# Mutating a nanobody against ClpS

A phenylalanine on a loop of ClpS, the bacterial adapter protein of the ATP-dependent Clp protease, was the landmark of this site. Around it lay prolines, another phenylalanine and a rim of charged side chains. The binder was a 117-residue nanobody, numbered here sequentially rather than by an antibody scheme. All the structures and binding outcomes below were predicted by computation, and none was measured.

Target sequence: MSIKDLTIEKTKTRLKEPKKYKVVMYNDDFTPMDFVVYILVNIFRKKHDDATNIMMKVHKEGSAVVGTYSYDIAVTKVEKANFLAKEEGFPFKIKVQEA

Starting nanobody: QVQLVESGGGLVQAGDSLRLSCAASGRTSGILSMGWFRQAPGKERERVASITLRRGITDYADSVKGRFTISRDNAKRTLYLQMNTLKPEDTAVYYCAAGDVDSTTYWGQGTQVTVSS

The predicted pose of the binder on its target:
Amino acid sequence: MSIKDLTIEKTKTRLKEPKKYKVVMYNDDFTPMDFVVYILVNIFRKKHDDATNIMMKVHKEGSAVVGTYSYDIAVTKVEKANFLAKEEGFPFKIKVQEA
Amino acid sequence: QVQLVESGGGLVQAGDSLRLSCAASGRTSGILSMGWFRQAPGKERERVASITLRRGITDYADSVKGRFTISRDNAKRTLYLQMNTLKPEDTAVYYCAAGDVDSTTYWGQGTQVTVSS
Repeated sequence: MSIKDLTIEKTKTRLKEPKKYKVVMYNDDFTPMDFVVYILVNIFRKKHDDATNIMMKVHKEGSAVVGTYSYDIAVTKVEKANFLAKEEGFPFKIKVQEA
Repeated sequence: QVQLVESGGGLVQAGDSLRLSCAASGRTSGILSMGWFRQAPGKERERVASITLRRGITDYADSVKGRFTISRDNAKRTLYLQMNTLKPEDTAVYYCAAGDVDSTTYWGQGTQVTVSS
């Protein structure tokens, strides 16, 4: 790798630092707490205690940030979560937002 | 908009049973879940029981598990709550509710249930 290539790569990395996106989960009156914890553990890879804390925050505050990811990862996780919720018939809502 | 009207509340003795009904009318497209909530004086409203409309998946508050049963009649657009072994702690205004695809909740006017010792 030439010095020029290394310099370009570092410059591109700094200029192209991945834009981060937050995933926000919203409260609703019907989706069971166990389903919310299931989504957080199995799709968002939260430890059970962290998932419970996020779920309680969603309930108490109306919404909570689940995590921050690159765009493609955030969209993939949100789409999978929304798909599972629709399969069960819950009015579950989770969205990608710019951080 | 969906409109919800509760009936079947009243005054009963501890240990009695009571059946609440909720008639749904108007626009029901997009409704995913229905349920019963209750609010006692000076307390926050709490979910008692819920059911999903497609698959019939139920969820119950711990305080009513084994005593209350939620059910629905799709043909009559009616939601039921069978309340058995009633306790004074069950005294509250009971609300029928429906949740739509946008997570909006629609509420009935409520029906009073009073359980005397």

In the starting model, binder S33, F37 and T105 lay against target F30, with F37 also touching target D29 and T105 hydrogen bonding to it. Target P91 met binder L32 and made a backbone hydrogen bond with binder S103. From CDR2, T52 rested on target F90 and D59 on target P32, while R55 bonded to the backbone of target E87 and paired with E88. Each mutant was made from the best design so far, called the parent.

## R54->E, D102->A and T105->G

R54->E, D102->A and T105->G were predicted to weaken binding greatly. Glycine removed the CDR3 threonine that had engaged target D29 and F30, whereas binder R54 and D102 had only grazed target K86 and K93. The threonine seemed the likeliest loss, but the mutant had no reliable pose to confirm it.

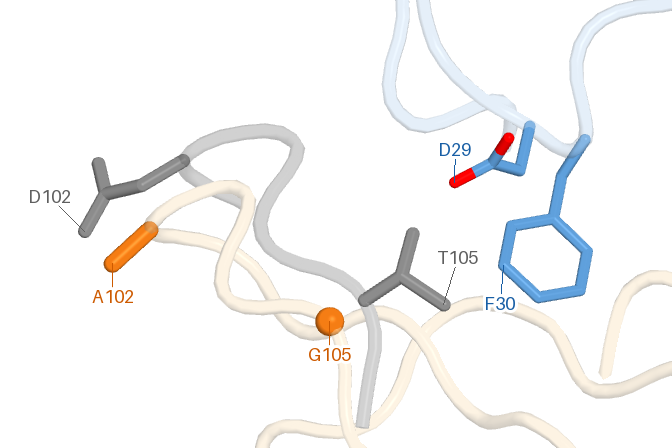
T105->G and D102->A laid onto the parent's pose near target D29 and F30, with old side chains gray, new ones orange and target residues blue. The close-ups each come from a single predicted structure, whose polar contacts are dashed; the discussion ignores those that don't recur across predictions.

## S33->G and S103->R

Predicted affinity for the S33->G, S103->R mutant fell steeply. In the parent, S33 of CDR1 had touched target F30, and S103 of CDR3 had bonded to the backbone of target P91. The mutant could not be placed confidently, and either mutation might have been responsible.

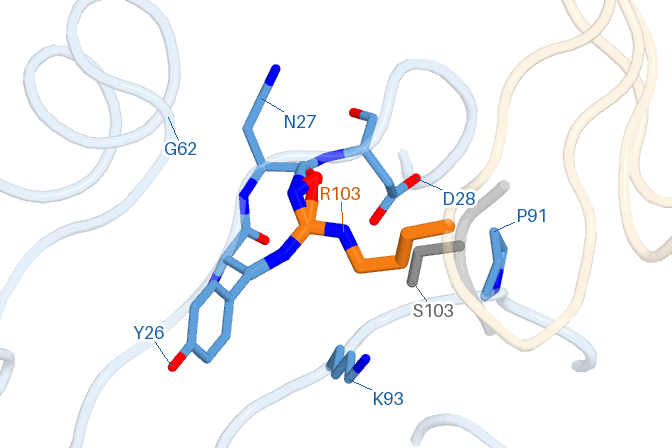
S103->R beside target D28, P91 and K93.

## S33->M and G99->W

S33->M and G99->W in the binder weakened modelled binding severely. Both put bulk where small residues had faced target F30, with G99 of CDR3 scarcely reaching it. Crowding was a plausible cause, though no dependable complex emerged.

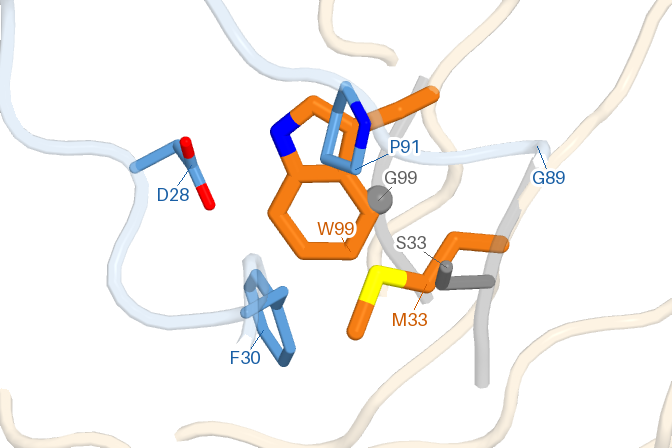
S33->M and G99->W near target F30, G89 and P91.

## S33->I

The S33->I mutant was predicted to bind far more strongly. Serine had reached only target F30, but isoleucine spanned F30, F90 and P91. A branched hydrocarbon presumably suited this nonpolar patch better than a small hydroxyl, enough to outweigh binder T105 losing touch with F30. This mutant became the parent.

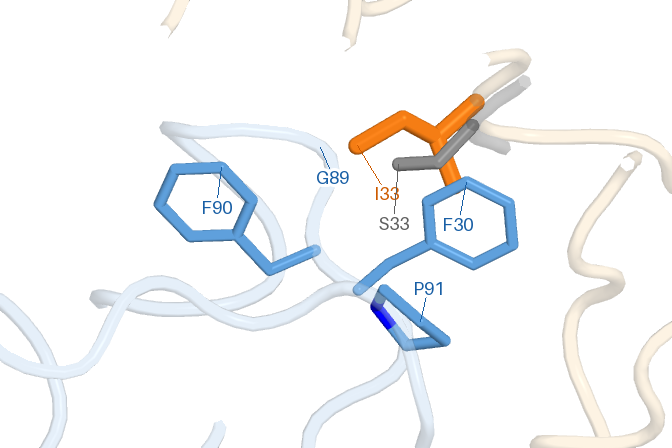
S33->I with target F30, F90 and P91.

## G35->F and S50->W

For G35->F with S50->W, the computed verdict was strongly destabilizing for binding. G35 in CDR1 and S50 in CDR2 had each just brushed target F30. Two large rings may have exceeded the room there, but the pose was too uncertain to tell.

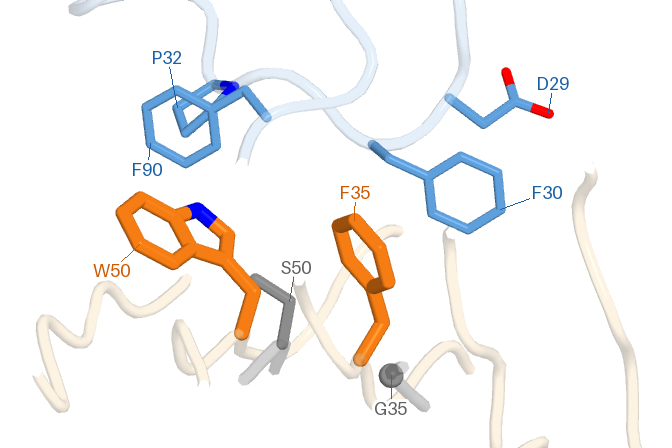
S50->W and G35->F around target F30, P32 and F90.

## G99->Y and D102->E

G99->Y and D102->E greatly weakened predicted binding. The tyrosine lay against target F30 and P91, and binder A97 and T105 gained contact with F30, while binder E102 found no steady partner. However, binder L32 and I33 came off P91, and S103 lost its hydrogen bond there. The ring appeared to win its place at its neighbours' expense.

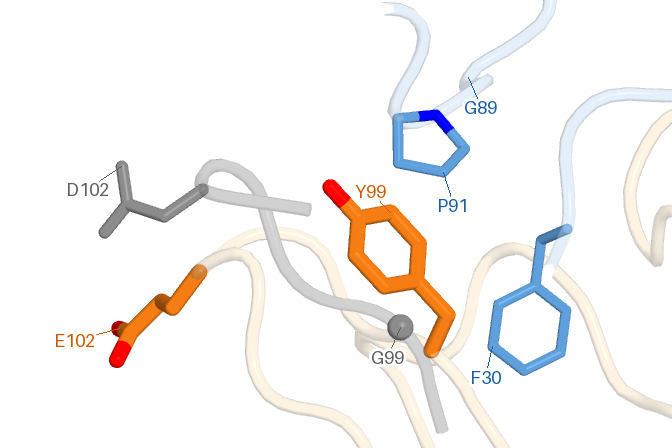
G99->Y and D102->E, shown with target F30, G89 and P91.

## G99->A

Predicted affinity for the G99->A mutant went down. The added methyl reached target F30 and P91, and binder S50 and A97 closed on F30. In exchange, binder L32 left P91 and T105 lost its hold on target D29, hydrogen bond included. In this parent, the extra packing apparently did not repay those losses.

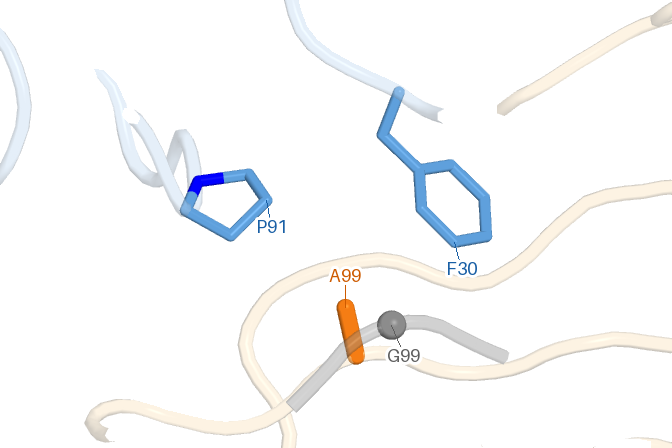
G99->A next to target F30 and P91.

## S50->Y and I57->K

S50->Y and I57->K, both in the binder's CDR2, strengthened modelled binding. Where serine had hardly met target F30, tyrosine covered F30, P32 and F90. Lysine turned a glancing contact with target E88 into a salt bridge.

Elsewhere, binder R47 bonded to the F30 backbone, A97 settled against F30 and W107 against target D29, while binder T52 and D59 let go of F90 and P32. A ring among rings and a positive charge beside an acid both made chemical sense, and their contributions could not be separated. Both joined I33 in the new parent.

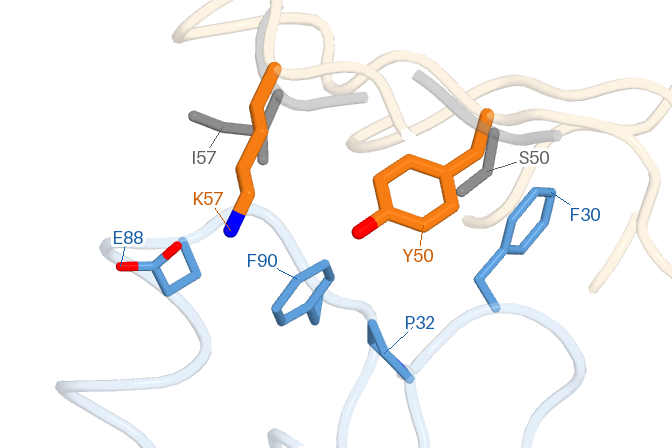
S50->Y and I57->K with target F30, P32, E88 and F90.

## I33->V, Y50->Q and R55->V

The I33->V, Y50->Q, R55->V mutant was expected to bind about as strongly as the parent. Binder V33 kept target F30 and P91 but not F90. Binder Q50 gave up target P32 and F90, yet stayed on F30 and hydrogen bonded to its backbone, and V55 lost the arginine's bond to the target E87 backbone.

Neighbours may have compensated: binder T52 regained F90, T105 regained F30, and R54 bonded to the backbone of target K86, although W107 left target D29. The parent was kept.

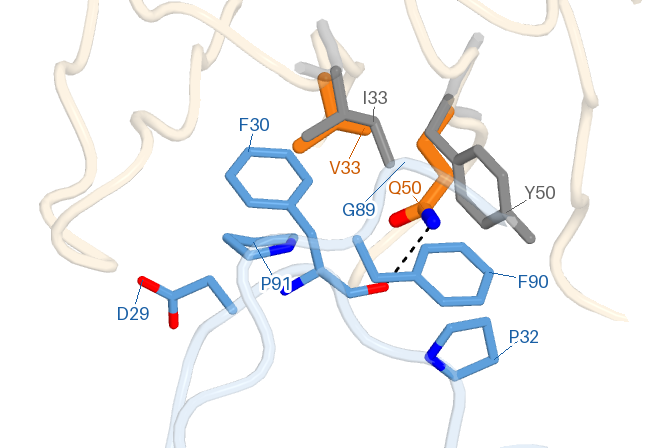
I33->V and Y50->Q near target F30, P32, F90 and P91.

## G35->F, R54->H and S103->R

Together, G35->F, R54->H and S103->R were computed to be highly destabilizing for binding. In this parent, binder R54 held target E87 by a salt bridge and a backbone hydrogen bond, and S103 bonded to the target P91 backbone and touched K93. Histidine would be a poor substitute for that charge, arginine might be repelled by K93, and phenylalanine might crowd target F30. No trustworthy pose distinguished these possibilities.

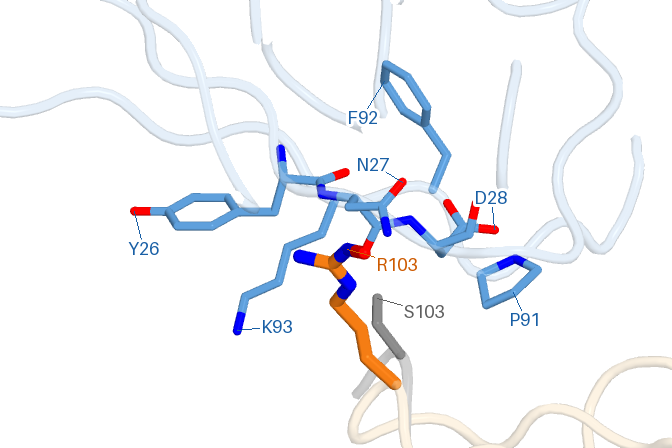
S103->R among target D28, P91, F92 and K93.

## I33->S, A98->W and T105->H

I33->S, A98->W and T105->H were predicted to weaken binding sharply. Serine undid the earlier gain against target F30, F90 and P91, which probably accounted for part of the drop. In CDR3, A98 had only skimmed F30 and T105 had bonded to target D29; without a settled pose, the effects of enlarging them remained unknown.

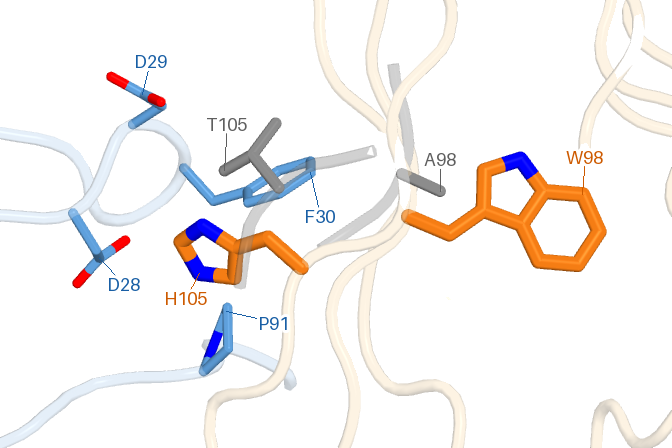
T105->H and A98->W beside target D28, D29 and F30.

## A98->L and T105->D

Predicted affinity for the A98->L, T105->D mutant dropped a long way. Aspartate put a negative charge where threonine had hydrogen bonded to target D29, and leucine added bulk near target F30. Repulsion or crowding could have contributed, but the complex was not modelled with confidence.

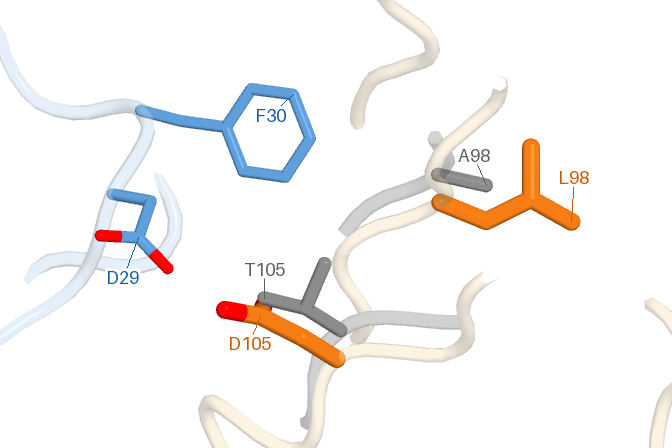
T105->D and A98->L with target D29 and F30.

## I33->W, Y50->V and R55->Y

I33->W, Y50->V and R55->Y in the binder left computed binding much weaker. Both side chains that had shared target F30 and F90 changed size, one growing and one shrinking, and the arginine bonded to target E87 was gone. The fit to the nonpolar patch was probably spoiled, though no reliable placement showed how.

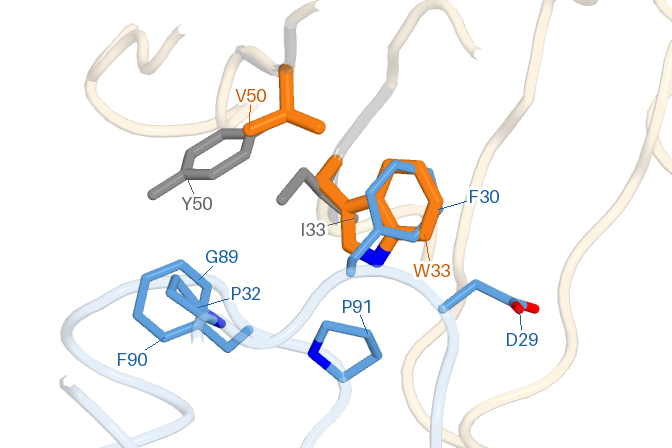
I33->W and Y50->V laid onto the parent's pose by target F30, P32, F90 and P91.

## A98->P and G99->A

The A98->P, G99->A mutant was predicted to bind far less strongly. Both original residues had made only marginal contact with target F30, and the mutant's pose was uncertain, so contacts explained little. Adding proline while removing glycine may have restricted the backbone at the base of CDR3.

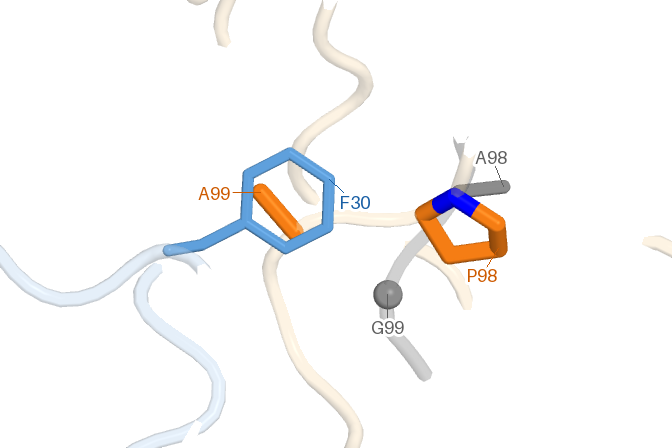
G99->A and A98->P laid onto the parent's pose beside target F30.

## L32->E and T105->Y

The prediction for L32->E with T105->Y was a large destabilization of binding. Leucine in CDR1 had rested on target P91, whereas glutamate lay against G89. Tyrosine exchanged the threonine's contacts with target D29 for hydrogen bonds to D28 and the D29 backbone, and leaned on D28 and P91. These new contacts did not explain the decline; a charge at the edge of the nonpolar patch may have been costly.

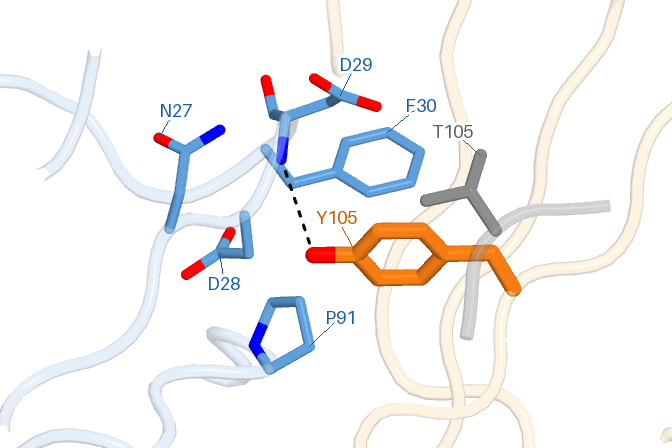
T105->Y with target D28, D29, F30 and P91.

## L32->I, G99->A and S103->Y

L32->I, G99->A and S103->Y strengthened predicted binding. Binder I32 stayed on target P91, and A99 reached F30 and P91. Binder Y103 traded the serine's backbone hydrogen bond for a broad surface along target P91, F92 and K93. Target D29 lost binder T105 but gained a salt bridge from framework R45.

G99->A alone had been unfavorable in an earlier parent. Here position 32 kept its contact and D29 found another partner, which may have made the alanine acceptable. No single mutation could be credited, and all three were carried forward.

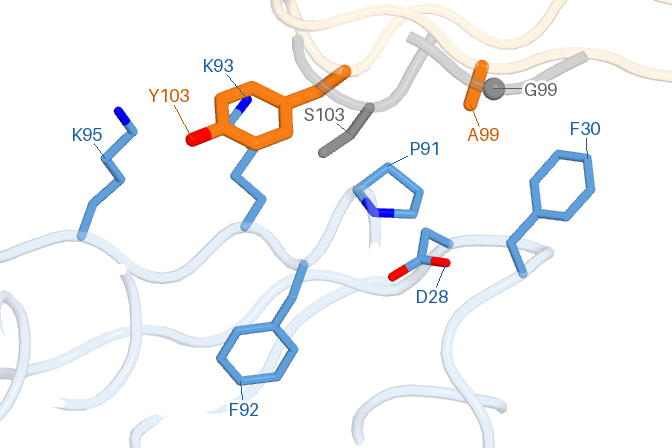
S103->Y and G99->A near target F30, P91, F92 and K93.

## I33->Y

Predicted affinity for the I33->Y mutant fell drastically. Isoleucine had fitted against target F30, F90 and P91, and with tyrosine no convincing pose remained. As a lone mutation, this suggested that the space suited a compact aliphatic group and could not take an aromatic ring.

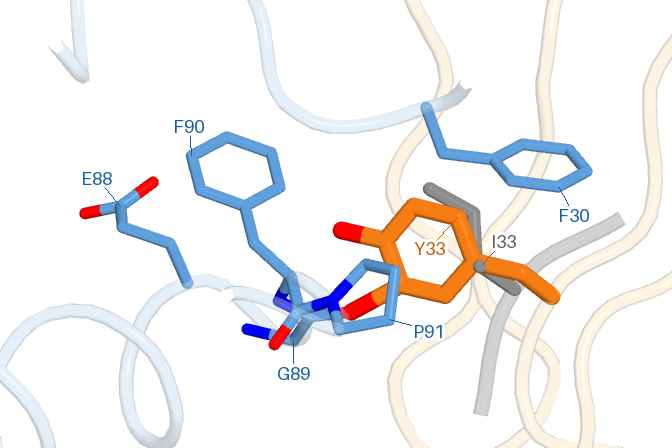
I33->Y with target F30, F90 and P91.

## A99->T

A99->T in the binder's CDR3 weakened modelled binding. Threonine touched target F30 and P91 just as alanine had, and binder R47 gained packing against F30, but Y103 slipped off target F92. The larger, polar branch seemed to disturb the loop without reaching anything new itself.

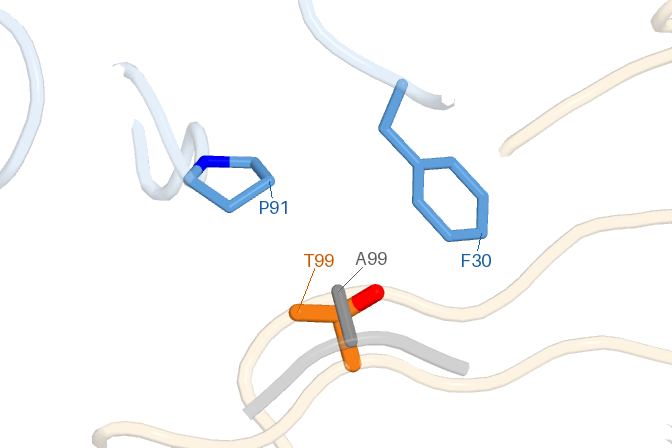
A99->T beside target F30 and P91.

## I32->T, R54->V and R55->W

The I32->T, R54->V, R55->W mutant was expected to bind much less strongly. Binder T32 left target P91 for G89, bonding to its backbone. Binder W55 preserved the hydrogen bond to the target E87 backbone, but V54 lost both its bond and its salt bridge with E87, and binder R45 parted from target D29. Lost charge pairing and poorer cover of P91 were both plausible causes, and the parent stood.

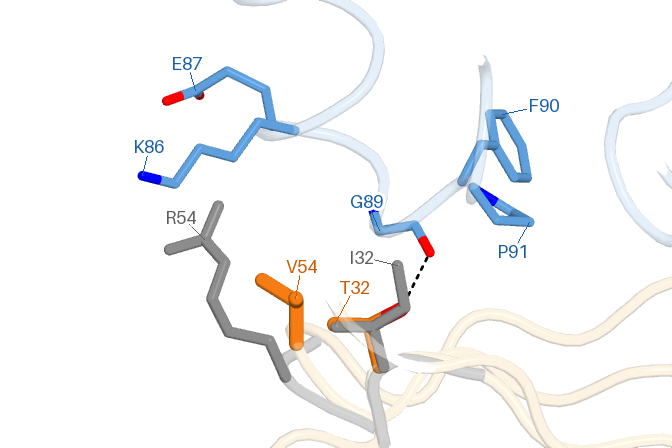
R54->V and I32->T with target K86, E87, G89 and P91.

## The final design and what ClpS favored

The best design carried L32->I, S33->I, S50->Y, I57->K, G99->A and S103->Y. Its interface was modelled with confidence, and its predicted binding was far better than that of the starting nanobody.

Final sequence: QVQLVESGGGLVQAGDSLRLSCAASGRTSGIIIMGWFRQAPGKERERVAYITLRRGKTDYADSVKGRFTISRDNAKRTLYLQMNTLKPEDTAVYYCAAADVDYTTYWGQGTQVTVSS

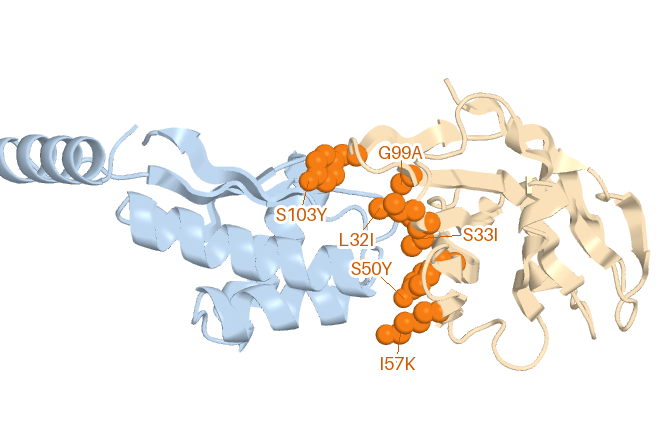
The whole final complex, with the target pale blue, the binder pale orange and side chains that differ from the start as orange spheres.

The predictions favored closely fitted nonpolar cover for target F30, F90 and P91. The clearest case was isoleucine at binder position 33. Around it, the best combinations had an aliphatic residue at 32 on P91, tyrosine at 50 across target F30, P32 and F90, and tyrosine at 103 along target P91 to K93. Valine at 33 and glutamine at 50 were tolerated within one combination. Binder position 99 did best small, as glycine or alanine depending on its neighbours.

At the acidic rim, the models favored positive partners: binder R45 for target D29, R54 for E87 and K57 for E88. Binder R47 and R55 added hydrogen bonds to the target backbone, and framework F37 and W107 lay against D29.

The predictions argued against aromatic residues at binder position 33 and anything larger than alanine at 99. Mutants with bulk at 35 or 98, a polar residue at 32, arginine at 103, or a replacement for R54 or T105 also fared poorly, although those mutations were only ever seen alongside others.